Q: The target is a GIY-YIG domain-containing protein from the Patescibacteria group: MEGCVYILNTANGNKYIGSTINIERRYNEHAAGKVFSTKNKLPVTLIAFRKFSDVREAAMWEKKYKRSHGQLERDLKKGILVLTPQSKLRPDALPAGQSPLGGARP

The starting antibody Fv, numbered sequentially along each chain, is: VH: EVQLQESGPSLVKPSQTLSLTCSVTGDSISYGVWSWIRKFPGNKLEYMGYIGHFNYTLYHPSLKSRISITRDTSKNQHYLQLSSVTTEDTATYYCANGPLDYWGEGTLVTVSA VL: DIVLTQSPATLSVTPGDSVSLSCRASQSVGDFLHWYQQKSHESPRLLIKYASTLVSGIPSRFSGSGSGTDFTLSINSVETEDFGMYFCQQNQGTPDTFGGGTKLEIK

Structure prediction before any mutation:
């Protein structure tokens, strides 16, 4: 069963990392306020994703990216994750002078 | 401020298709989720469904064979179509954003011969 | 579908009374339970989100409590503008569902 790791930008400029078998459904669940971890951080924007042929591998990479923002940053630079057009429409998703994965923005 | 406004006919005959427009100002419908809700006589509310990112739709299971929610991002509008209506579809129809914190004014649609 | 049962169906009170409205879910919704007010000829207005979070601009006499299956909306010292319908709504399960409402009316 295929899976996907995805990266959201949340309202405070922080990144959220998740995995799913259906990115279209899951992103819209977040946007509708139906996900516990992001319900208080709306609006959210899908900025990047990485597809896998096996959802168990997606879950493993979700954990790896959560444990190592450096790994996520490297893989973003290498183009291993696909950037969405919306990542360009949200300039605060990559705040200047801060880690793209860990910057807080009041 | 996000503002939503419903428009469309107030009277529809049985077996026809009910068609409504939601016009949104103050935010782009390209982002987030955009919902339709109806309120029946007797104060019963029903969540009908939404359209969201990727044109992903989610419909109430009882309506799935008759409902279509679409959008036109260039007009910043989303639309409800409900086919094969009966008098039991008489209700006030609302559009709202995904978290349901901004609602339109509502439009009463009566289904009558 | 997750059924939300609101009680009482009608609550008759005098301004200044304090009241509690109940919403019970047929299965756990966590804190994904929201409260709306709807006055005659108006759209629903969100009062409380996620069981207990007061929405900006809503008077502090409104409060919400509960989690899982049992939820309460409280109004401390009802004012004349508070009369109308109150609905709970859950968005934990699909589809979203609403309670049948409680009518708050003047005694």
């Amino acid at each position: 069963m295929e899976g996907c790791v995805y990266i959201l930008n949340t309202a405070n400029g922080n990144k959220y990392i998740g995995s799913t078998i259906n990115i279209e459904r899951r992103y819209n669940e977040h946007a509708a306020g139906k996900v516990f971890s992001t319900k208080n951080k709306l609006p959210v924007t899908l900025i990047a994703f990485r597809k896998f042929s096996d959802v168990r591998e997606a879950a493993m990479w979700e954990k790896k990216y959560k444990r190592s923002h450096g790994q996520l940053e490297r893989d973003l630079k290498k183009g291993i994750l696909v950037l969405t057009p919306q990542s360009k429409l949200r300039p605060d998703a990559l705040p200047a002078g801060q880690s793209p994965l860990g910057g807080a923005r009041p | 401020e996000v503002q939503l406004q419903e428009s469309g006919p107030s009277l529809v005959k049985p077996s026809q298709t009910l068609s409504l427009t939601c016009s949104v100002t103050g935010d782009s419908i390209s982002y987030g989720v955009w919902s339709w809700i109806r309120k029946f006589p007797g104060n019963k509310l029903e969540y009908m469904g939404y359209i969201g990112h990727f044109n992903y739709t989610l419909y109430h299971p009882s309506l799935k064979s008759r409902i279509s929610i679409t959008r036109d991002t260039s007009k910043n509008q989303h639309y409800l179509q409900l086919s094969s209506v009966t008098t039991e579809d008489t209700a006030t129809y609302y559009c709202a954003n995904g978290p349901l914190d901004y609602w339109g004014e509502g439009t009463l649609v009566t289904v009558s011969a | 579908d997750i059924v939300l049962t609101q009680s009482p169906a009608t609550l008759s009170v005098t301004p200044g009374d304090s009241v509690s409205l109940s919403c019970r879910a047929s299965q756990s919704v966590g804190d994904f339970l929201h409260w709306y007010q709807q006055k005659s000829h108006e759209s629903p207005r969100l009062l409380i989100k996620y069981a207990s979070t007061l929405v900006s601009g809503i008077p502090s006499r409104f409060s919400g409590s509960g989690s899982g299956t049992d939820f309460t909306l409280s109004i401390n010292s009802v004012e004349t503008e508070d009369f109308g319908m109150y609905f709970c709504q859950q968005n934990q399960g699909t589809p979203d569902t609403f309670g049948g409402g409680t009518k708050l009316e003047i005694k």

A: Every structure and binding effect discussed here is a computational prediction, not a measurement.

Q: The first trial is H:Phe54Tyr/L:Phe32Val/L:Tyr50Trp. H:Phe54 packs against the target's Glu24 and Leu46, and L:Phe32 against its Lys34, Val35, Phe36 and Lys39. L:Tyr50 hydrogen-bonds to the target's Gly33 backbone and leans on Lys39. Do these edits damage binding?

A: They do; predicted binding suffers badly, and no reliable pose emerges. Valine may be too small to cover that target loop, and tryptophan lacks tyrosine's hydroxyl, but neither edit is tested alone.

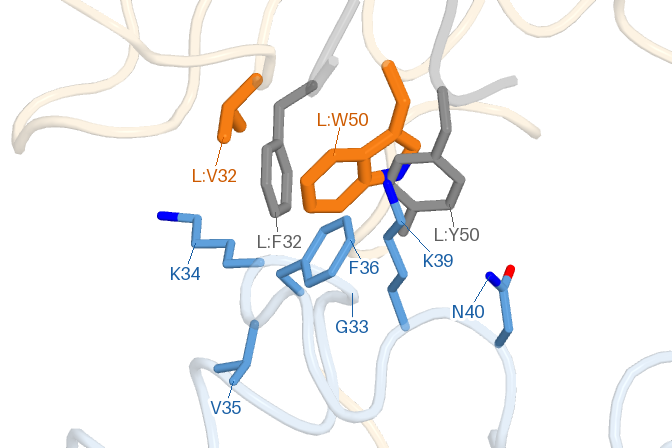
L:Tyr50Trp and L:Phe32Val near the target's Gly33 to Asn40, with old side chains gray, new ones orange and target residues blue. Here and below, any dashes link polar atoms that lie close in one sampled model; the text follows the consensus of the predictions, so the two can differ.

Q: L:Phe32Ile/L:Tyr50Phe replaces the same light-chain residues along the target's Gly33 to Lys39 loop. How would you describe the impact?

A: Strongly negative, most likely, with no dependable pose. Both replacements are hydrophobic, but isoleucine lacks a flat ring and phenylalanine cannot hydrogen-bond through its side chain. Either loss could matter.

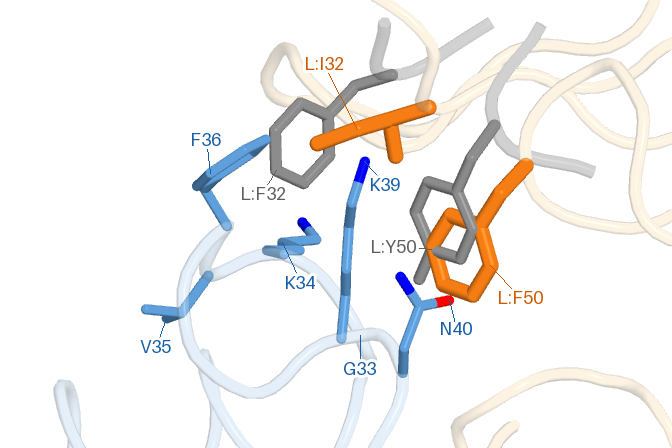
L:Phe32Ile and L:Tyr50Phe beside the target's Gly33, Lys34, Phe36 and Lys39.

Q: In L:Tyr50Leu/L:Thr94Asn, the tyrosine contacts the target's Gly33 and Lys39, and the threonine grazes its Lys34. What is the outcome for complex formation?

A: It is predicted to be disfavoured. In a shifted pose, L:Leu50 still meets Lys39, L:Asn94 hydrogen-bonds to Lys34, and L:Asn91 gains bonds with the target's Ala32 and Lys34. These apparently cannot offset losing L:Tyr50's bond to Gly33 and H:Tyr31's contact with target Leu89.

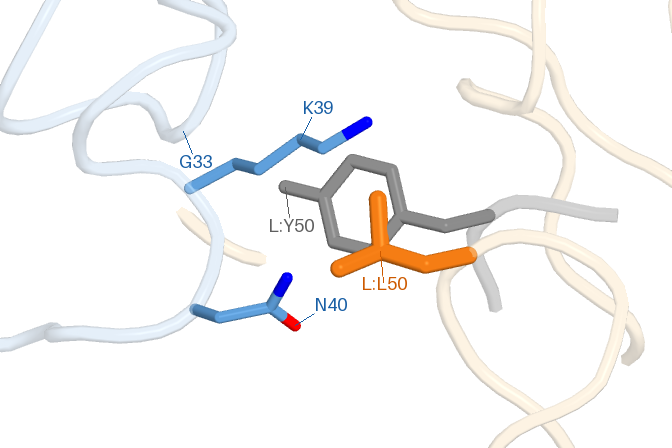
L:Tyr50Leu with the target's Gly33, Lys39 and Asn40.

Q: Next is H:Val33Asn/H:Tyr56Asp/L:Asp31Glu. H:Val33 rests on the target's Asn28, Ala31 and Ala32, H:Tyr56 lies over its Glu24, Arg25 and Asn28, and L:Asp31 salt-bridges to its Lys39. Does binding suffer?

A: It does, severely, in the prediction, and the complex is unresolved. Asparagine may suit the nonpolar alanines poorly, while aspartate trades a ring for negative charge near Glu24.

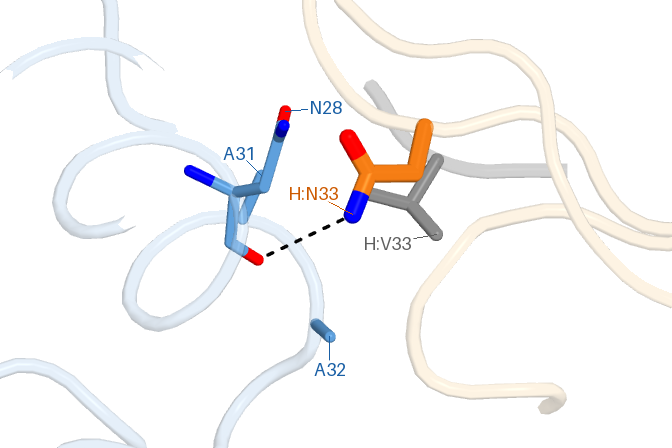
H:Val33Asn facing the target's Asn28, Ala31 and Ala32.

Q: In H:Ser30Ala/H:His53Asn, the serine brushes the target's Gln86. The histidine packs against the target's Tyr27 and Gln86, hydrogen-bonds to Gln86, and bonds through its backbone to Asn28. What is the impact?

A: Positive, most likely, and this becomes the working design. H:Ala30 makes no lasting contact. H:Asn53 lets go of Gln86, keeps Tyr27 and the backbone bond, and adds a side-chain bond to Asn28. That pairing of amides plausibly explains the gain, though the alanine may contribute.

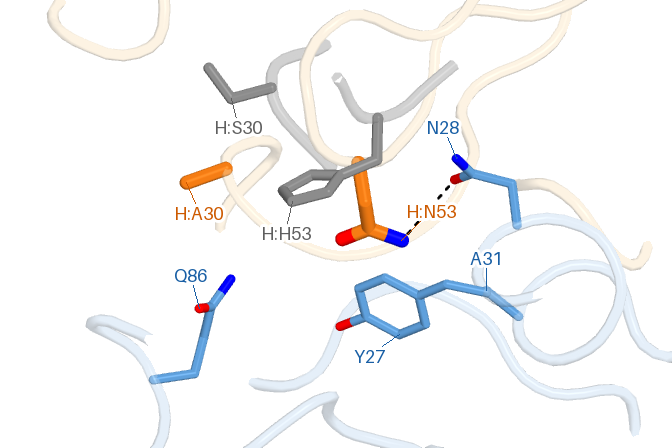
H:His53Asn and H:Ser30Ala near the target's Tyr27, Asn28 and Gln86.

Q: Consider H:Trp34Phe/H:Asn53Ile/L:Asn91Gly. H:Trp34 has no stable target contact, H:Asn53 engages the target's Tyr27 and Asn28, and L:Asn91 lies against its Lys34. How does complex formation fare?

A: It is predicted to be disfavoured. H:Ile53 packs against Tyr27 and Gln86 and keeps the backbone bond, but cannot make the side-chain bond to Asn28. L:Gly91 hardly reaches Lys34, and H:Phe34 stays off the target. The pose moves, and H:Phe54 loses Tyr27. New packing by H:Pro99 and L:Phe32 seems insufficient compensation.

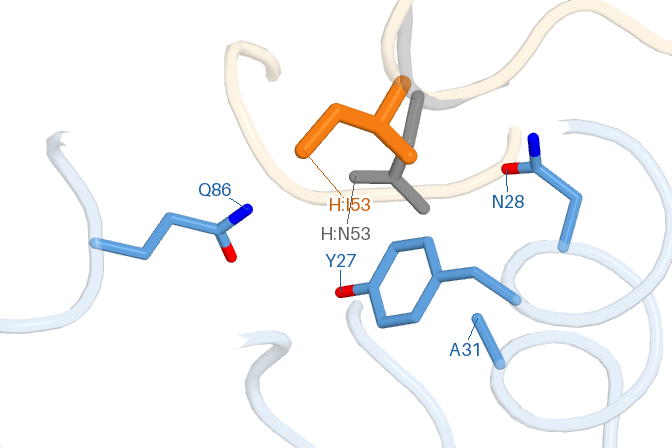
H:Asn53Ile beside the target's Tyr27, Asn28 and Gln86.

Q: With H:Asp101Ala/L:Phe32Tyr, the aspartate skims the target's Ser99, Pro100 and Leu101, and the phenylalanine sits against its Lys34, Phe36 and Lys39. Is binding damaged?

A: It is; predicted binding falls sharply, leaving no trustworthy pose. The added hydroxyl may crowd the target loop, or removing the aspartate may unsettle CDR-H3.

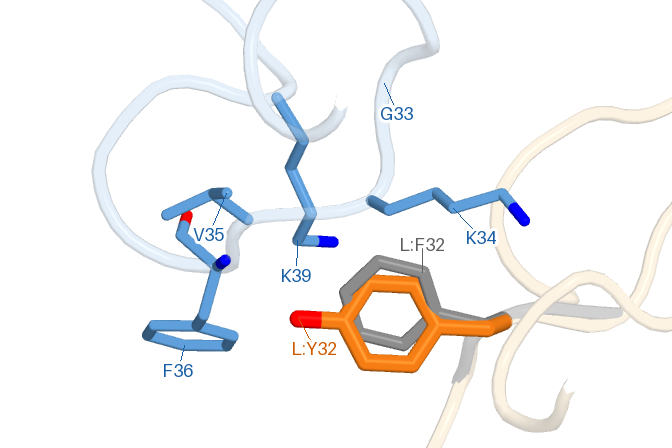
L:Phe32Tyr overlaid on the working design's pose, near the target's Lys34, Phe36 and Lys39.

Q: H:Tyr56Phe/H:Asn97Asp changes the ring over the target's Glu24, Arg25 and Asn28, and an asparagine just touching its Ser99. What is the effect?

A: Very negative, most likely; the model finds no convincing arrangement. Such polar surroundings may favour tyrosine's hydroxyl, but the new charge at the base of CDR-H3 could equally be responsible.

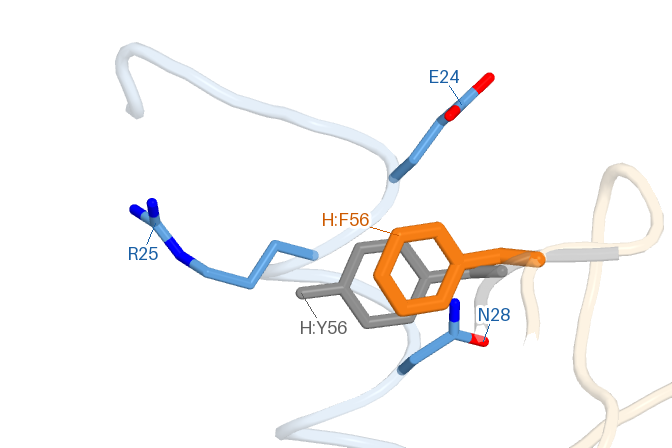
H:Tyr56Phe with the target's Glu24, Arg25 and Asn28.

Q: H:Val33Thr/H:Tyr56Arg replaces the valine on the target's Ala31 and Ala32, and that same tyrosine. What happens to complex formation?

A: It is predicted to be heavily disfavoured, without a settled pose. Threonine has valine's shape but brings a hydroxyl to a nonpolar patch. Arginine might pair with the target's Glu24, yet it approaches Arg25 and gives up the ring.

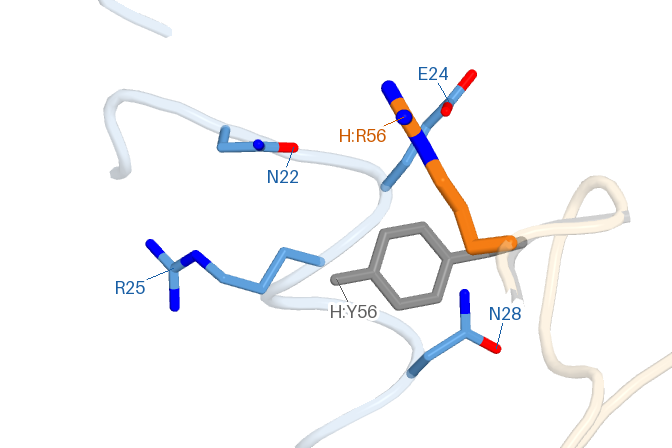
H:Tyr56Arg superimposed on the working design's pose, near the target's Glu24, Arg25 and Asn28.

Q: In H:Gly52Ala/H:Phe54Lys/L:Asp31Gln, the glycine grazes the target's Asn28, the phenylalanine covers its Glu24, Tyr27 and Leu46, and the aspartate pairs with its Lys39. Do the edits harm binding?

A: They do; computed binding is far poorer and the pose uncertain. Lysine probably replaces the ring poorly against Tyr27 and Leu46, and even a methyl may crowd Asn28. Glutamine cannot form the salt bridge, though that cost is not isolated.

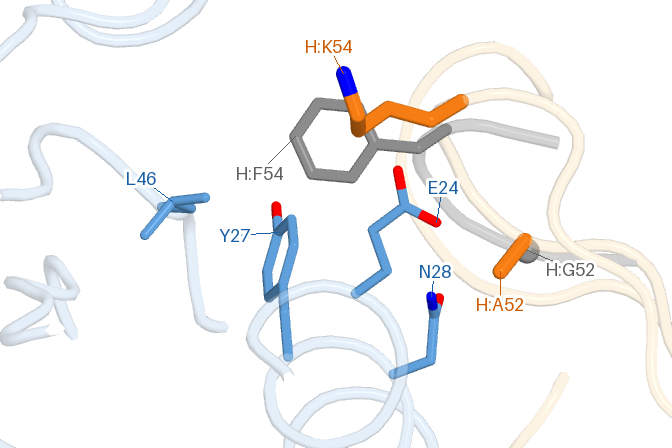
H:Phe54Lys and H:Gly52Ala placed on the working design's pose, by the target's Glu24, Tyr27, Asn28 and Leu46.

Q: H:Asn53Thr/L:Lys49Leu alters the asparagine bonded to the target's Asn28, and a framework lysine lightly touching its Pro100. How would you describe the impact?

A: Sharply negative, most likely, with no credible pose. Threonine is polar but shorter and branched, so it may miss the bond to Asn28. The framework edit could also disturb neighbouring L:Tyr50.

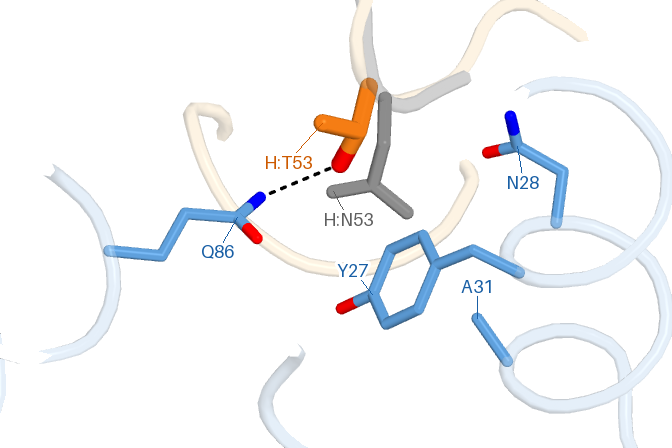
H:Asn53Thr near the target's Tyr27, Asn28 and Ala31.

Q: H:Tyr56Ser/L:Tyr50Gln replaces the tyrosine over the target's Glu24, Arg25 and Asn28, and the one at its Gly33 and Lys39. What is the outcome for the complex?

A: Its formation is predicted to be greatly disfavoured, and no firm pose appears. Both replacements can hydrogen-bond, which suggests that polarity alone cannot replace the rings' reach and surface.

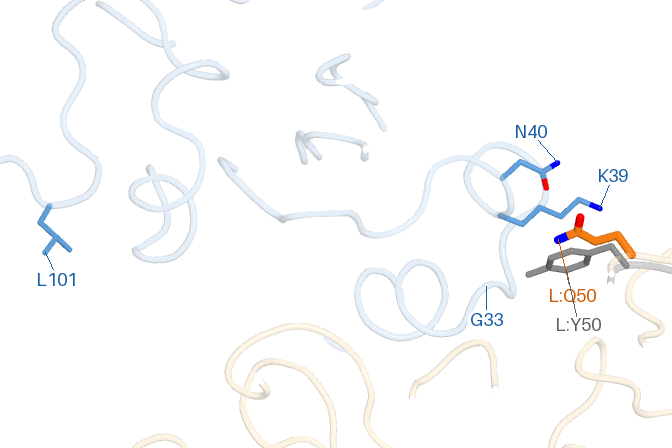
L:Tyr50Gln with the target's Gly33, Lys39 and Asn40.

Q: Take H:Gly52Tyr/H:Phe54Tyr/H:Asp101Glu. The glycine adjoins the target's Asn28, the phenylalanine meets its Glu24, Tyr27 and Leu46, and the aspartate brushes its Ser99 to Leu101. Does this damage binding?

A: It does; predicted binding collapses, with no clear placement. A ring in place of glycine probably crowds the target helix, so the subtler edits cannot be judged.

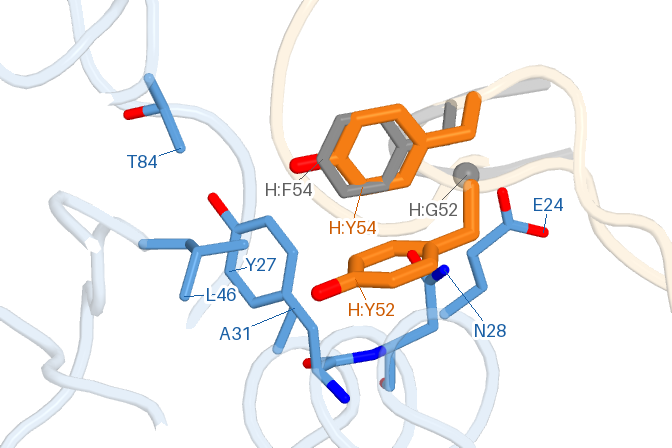
H:Phe54Tyr and H:Gly52Tyr laid over the working design's pose, near the target's Tyr27, Asn28 and Leu46.

Q: H:Gly52His/L:Val55Met changes that glycine by the target's Asn28, and a valine with no regular target contact. What is the impact?

A: Strongly negative, most likely, and the pose is again unreliable. Alanine, tyrosine and histidine at H:52 all appear in much poorer designs, suggesting little room or a loop shape that needs glycine.

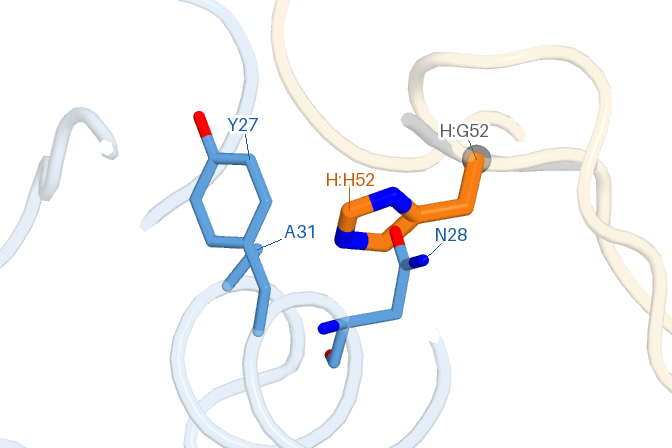
H:Gly52His overlaid on the working design's pose, beside the target's Tyr27, Asn28 and Ala31.

Q: In H:Gly32Ala/H:Asn53His/L:Asn91Asp, the glycine has no sustained target contact, H:Asn53 holds the target's Tyr27 and Asn28, and L:Asn91 meets its Lys34. How does complex formation respond?

A: It is predicted to be strongly disfavoured, with no secure pose. The starting design accommodates H:His53, so the reversion alone seems an unlikely explanation. Alanine may distort CDR-H1, or aspartate may fit poorly despite the nearby lysine.

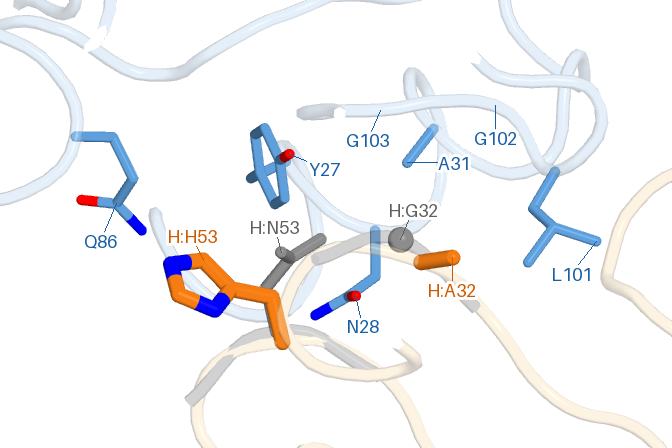
H:Asn53His and H:Gly32Ala near the target's Tyr27, Asn28 and Gln86.

Q: H:Gly32Val/H:Phe54Leu/L:His34Glu changes the ring on the target's Glu24, Tyr27 and Leu46, plus a glycine and histidine without stable target contacts. Is binding harmed?

A: It is; modelled binding drops steeply, and no pose is dependable. Leucine may cover the patch less well, while the other edits could disturb the binder's own loops.

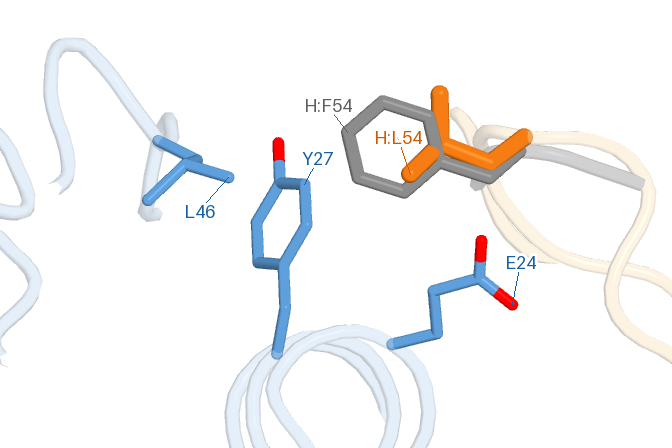
H:Phe54Leu superimposed on the working design's pose, by the target's Glu24, Tyr27 and Leu46.

Q: In H:Tyr31Arg/L:Asp31Ser, the tyrosine packs against the target's Gln86 and the aspartate salt-bridges to its Lys39. How would you describe the effect?

A: Positive, most likely, and both edits join the working design. The pose shifts: H:Arg31 lies against the target's Pro43 and hydrogen-bonds to Thr45, and H:Asn53 gains a bond to Tyr27. L:Ser31 only grazes target Phe36, so the salt bridge appears dispensable. Arginine's reach may help, but neither edit is isolated.

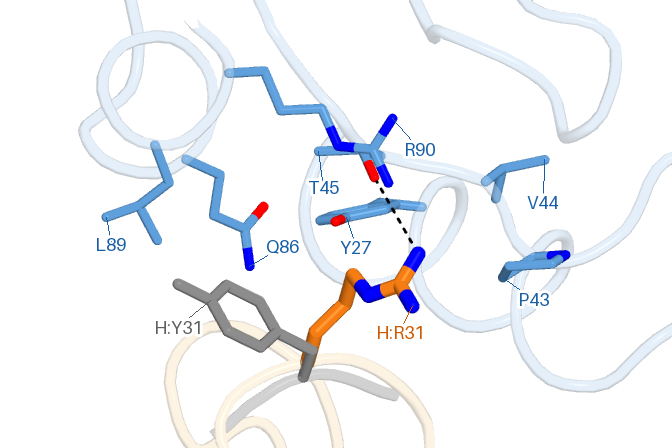
H:Tyr31Arg with the target's Pro43, Thr45 and Gln86.

Q: In H:Ile29Val/H:Pro99Val/L:Pro95Thr, only H:Pro99 consistently touches the target, lightly, at Ala31, Ala32 and Leu42. What is the outcome for complex formation?

A: It is predicted to be favoured, and the edits are kept. H:Val99 adds only a faint contact with target Gly33, and the other new residues stay clear. Elsewhere, L:Asn91 and L:Gly93 gain backbone bonds to the target's Lys34, and H:Phe54 reaches Gln86, while H:Val33 leaves Asn28 and H:Asn53 loses its bond to Tyr27. The edited residues' contacts explain little; replacing prolines may let the loops settle differently.

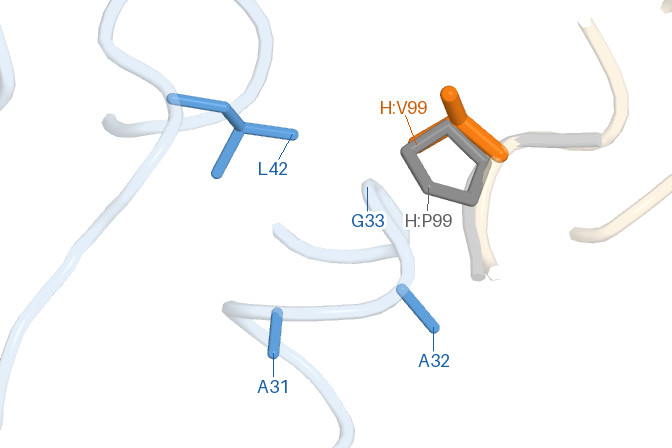
H:Pro99Val near the target's Ala31, Ala32, Gly33 and Leu42.

Q: Which design is best overall?

A: The one just reached, carrying H:Ile29Val/H:Ser30Ala/H:Tyr31Arg/H:His53Asn/H:Pro99Val/L:Asp31Ser/L:Pro95Thr. It is predicted to be far better than the start, with a confidently modelled interface. Its sequence is: VH: EVQLQESGPSLVKPSQTLSLTCSVTGDSVARGVWSWIRKFPGNKLEYMGYIGNFNYTLYHPSLKSRISITRDTSKNQHYLQLSSVTTEDTATYYCANGVLDYWGEGTLVTVSA VL: DIVLTQSPATLSVTPGDSVSLSCRASQSVGSFLHWYQQKSHESPRLLIKYASTLVSGIPSRFSGSGSGTDFTLSINSVETEDFGMYFCQQNQGTTDTFGGGTKLEIK

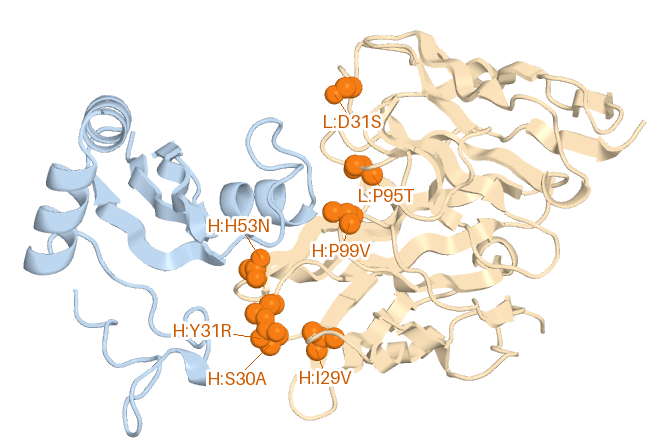
The whole final complex, with the target pale blue, the binder pale orange and side chains that differ from the start as orange spheres.

Q: What does this target want from a binder?

A: Along the target's Glu24 to Ala32 helix, the predictions favour aromatic cover around a small hydrogen-bonding side chain. H:Asn53 bonds to Asn28, H:Tyr50 packs against it, and H:Tyr56 spans Glu24, Arg25 and Asn28. H:Phe54 covers Tyr27, Leu46 and Gln86, while small, nonpolar H:Val33 suits Ala31 and Ala32.

On the target's following loop, they favour L:Phe32 against Lys34, Val35 and Phe36, and L:Tyr50 bonding to the Gly33 backbone while resting on Lys39. L:Asn91, L:Gly93 and L:Asp96 hold Lys34 through backbone bonds and a salt bridge. A salt bridge to Lys39 appears optional, and H:Arg31 is not among the main final contacts.

The predictions argue against replacing H:Phe54, H:Tyr56, L:Phe32 or L:Tyr50, even conservatively, making H:Val33 polar, or adding side chains at H:Gly32 and H:Gly52. Because every trial combines edits, these preferences remain inferences.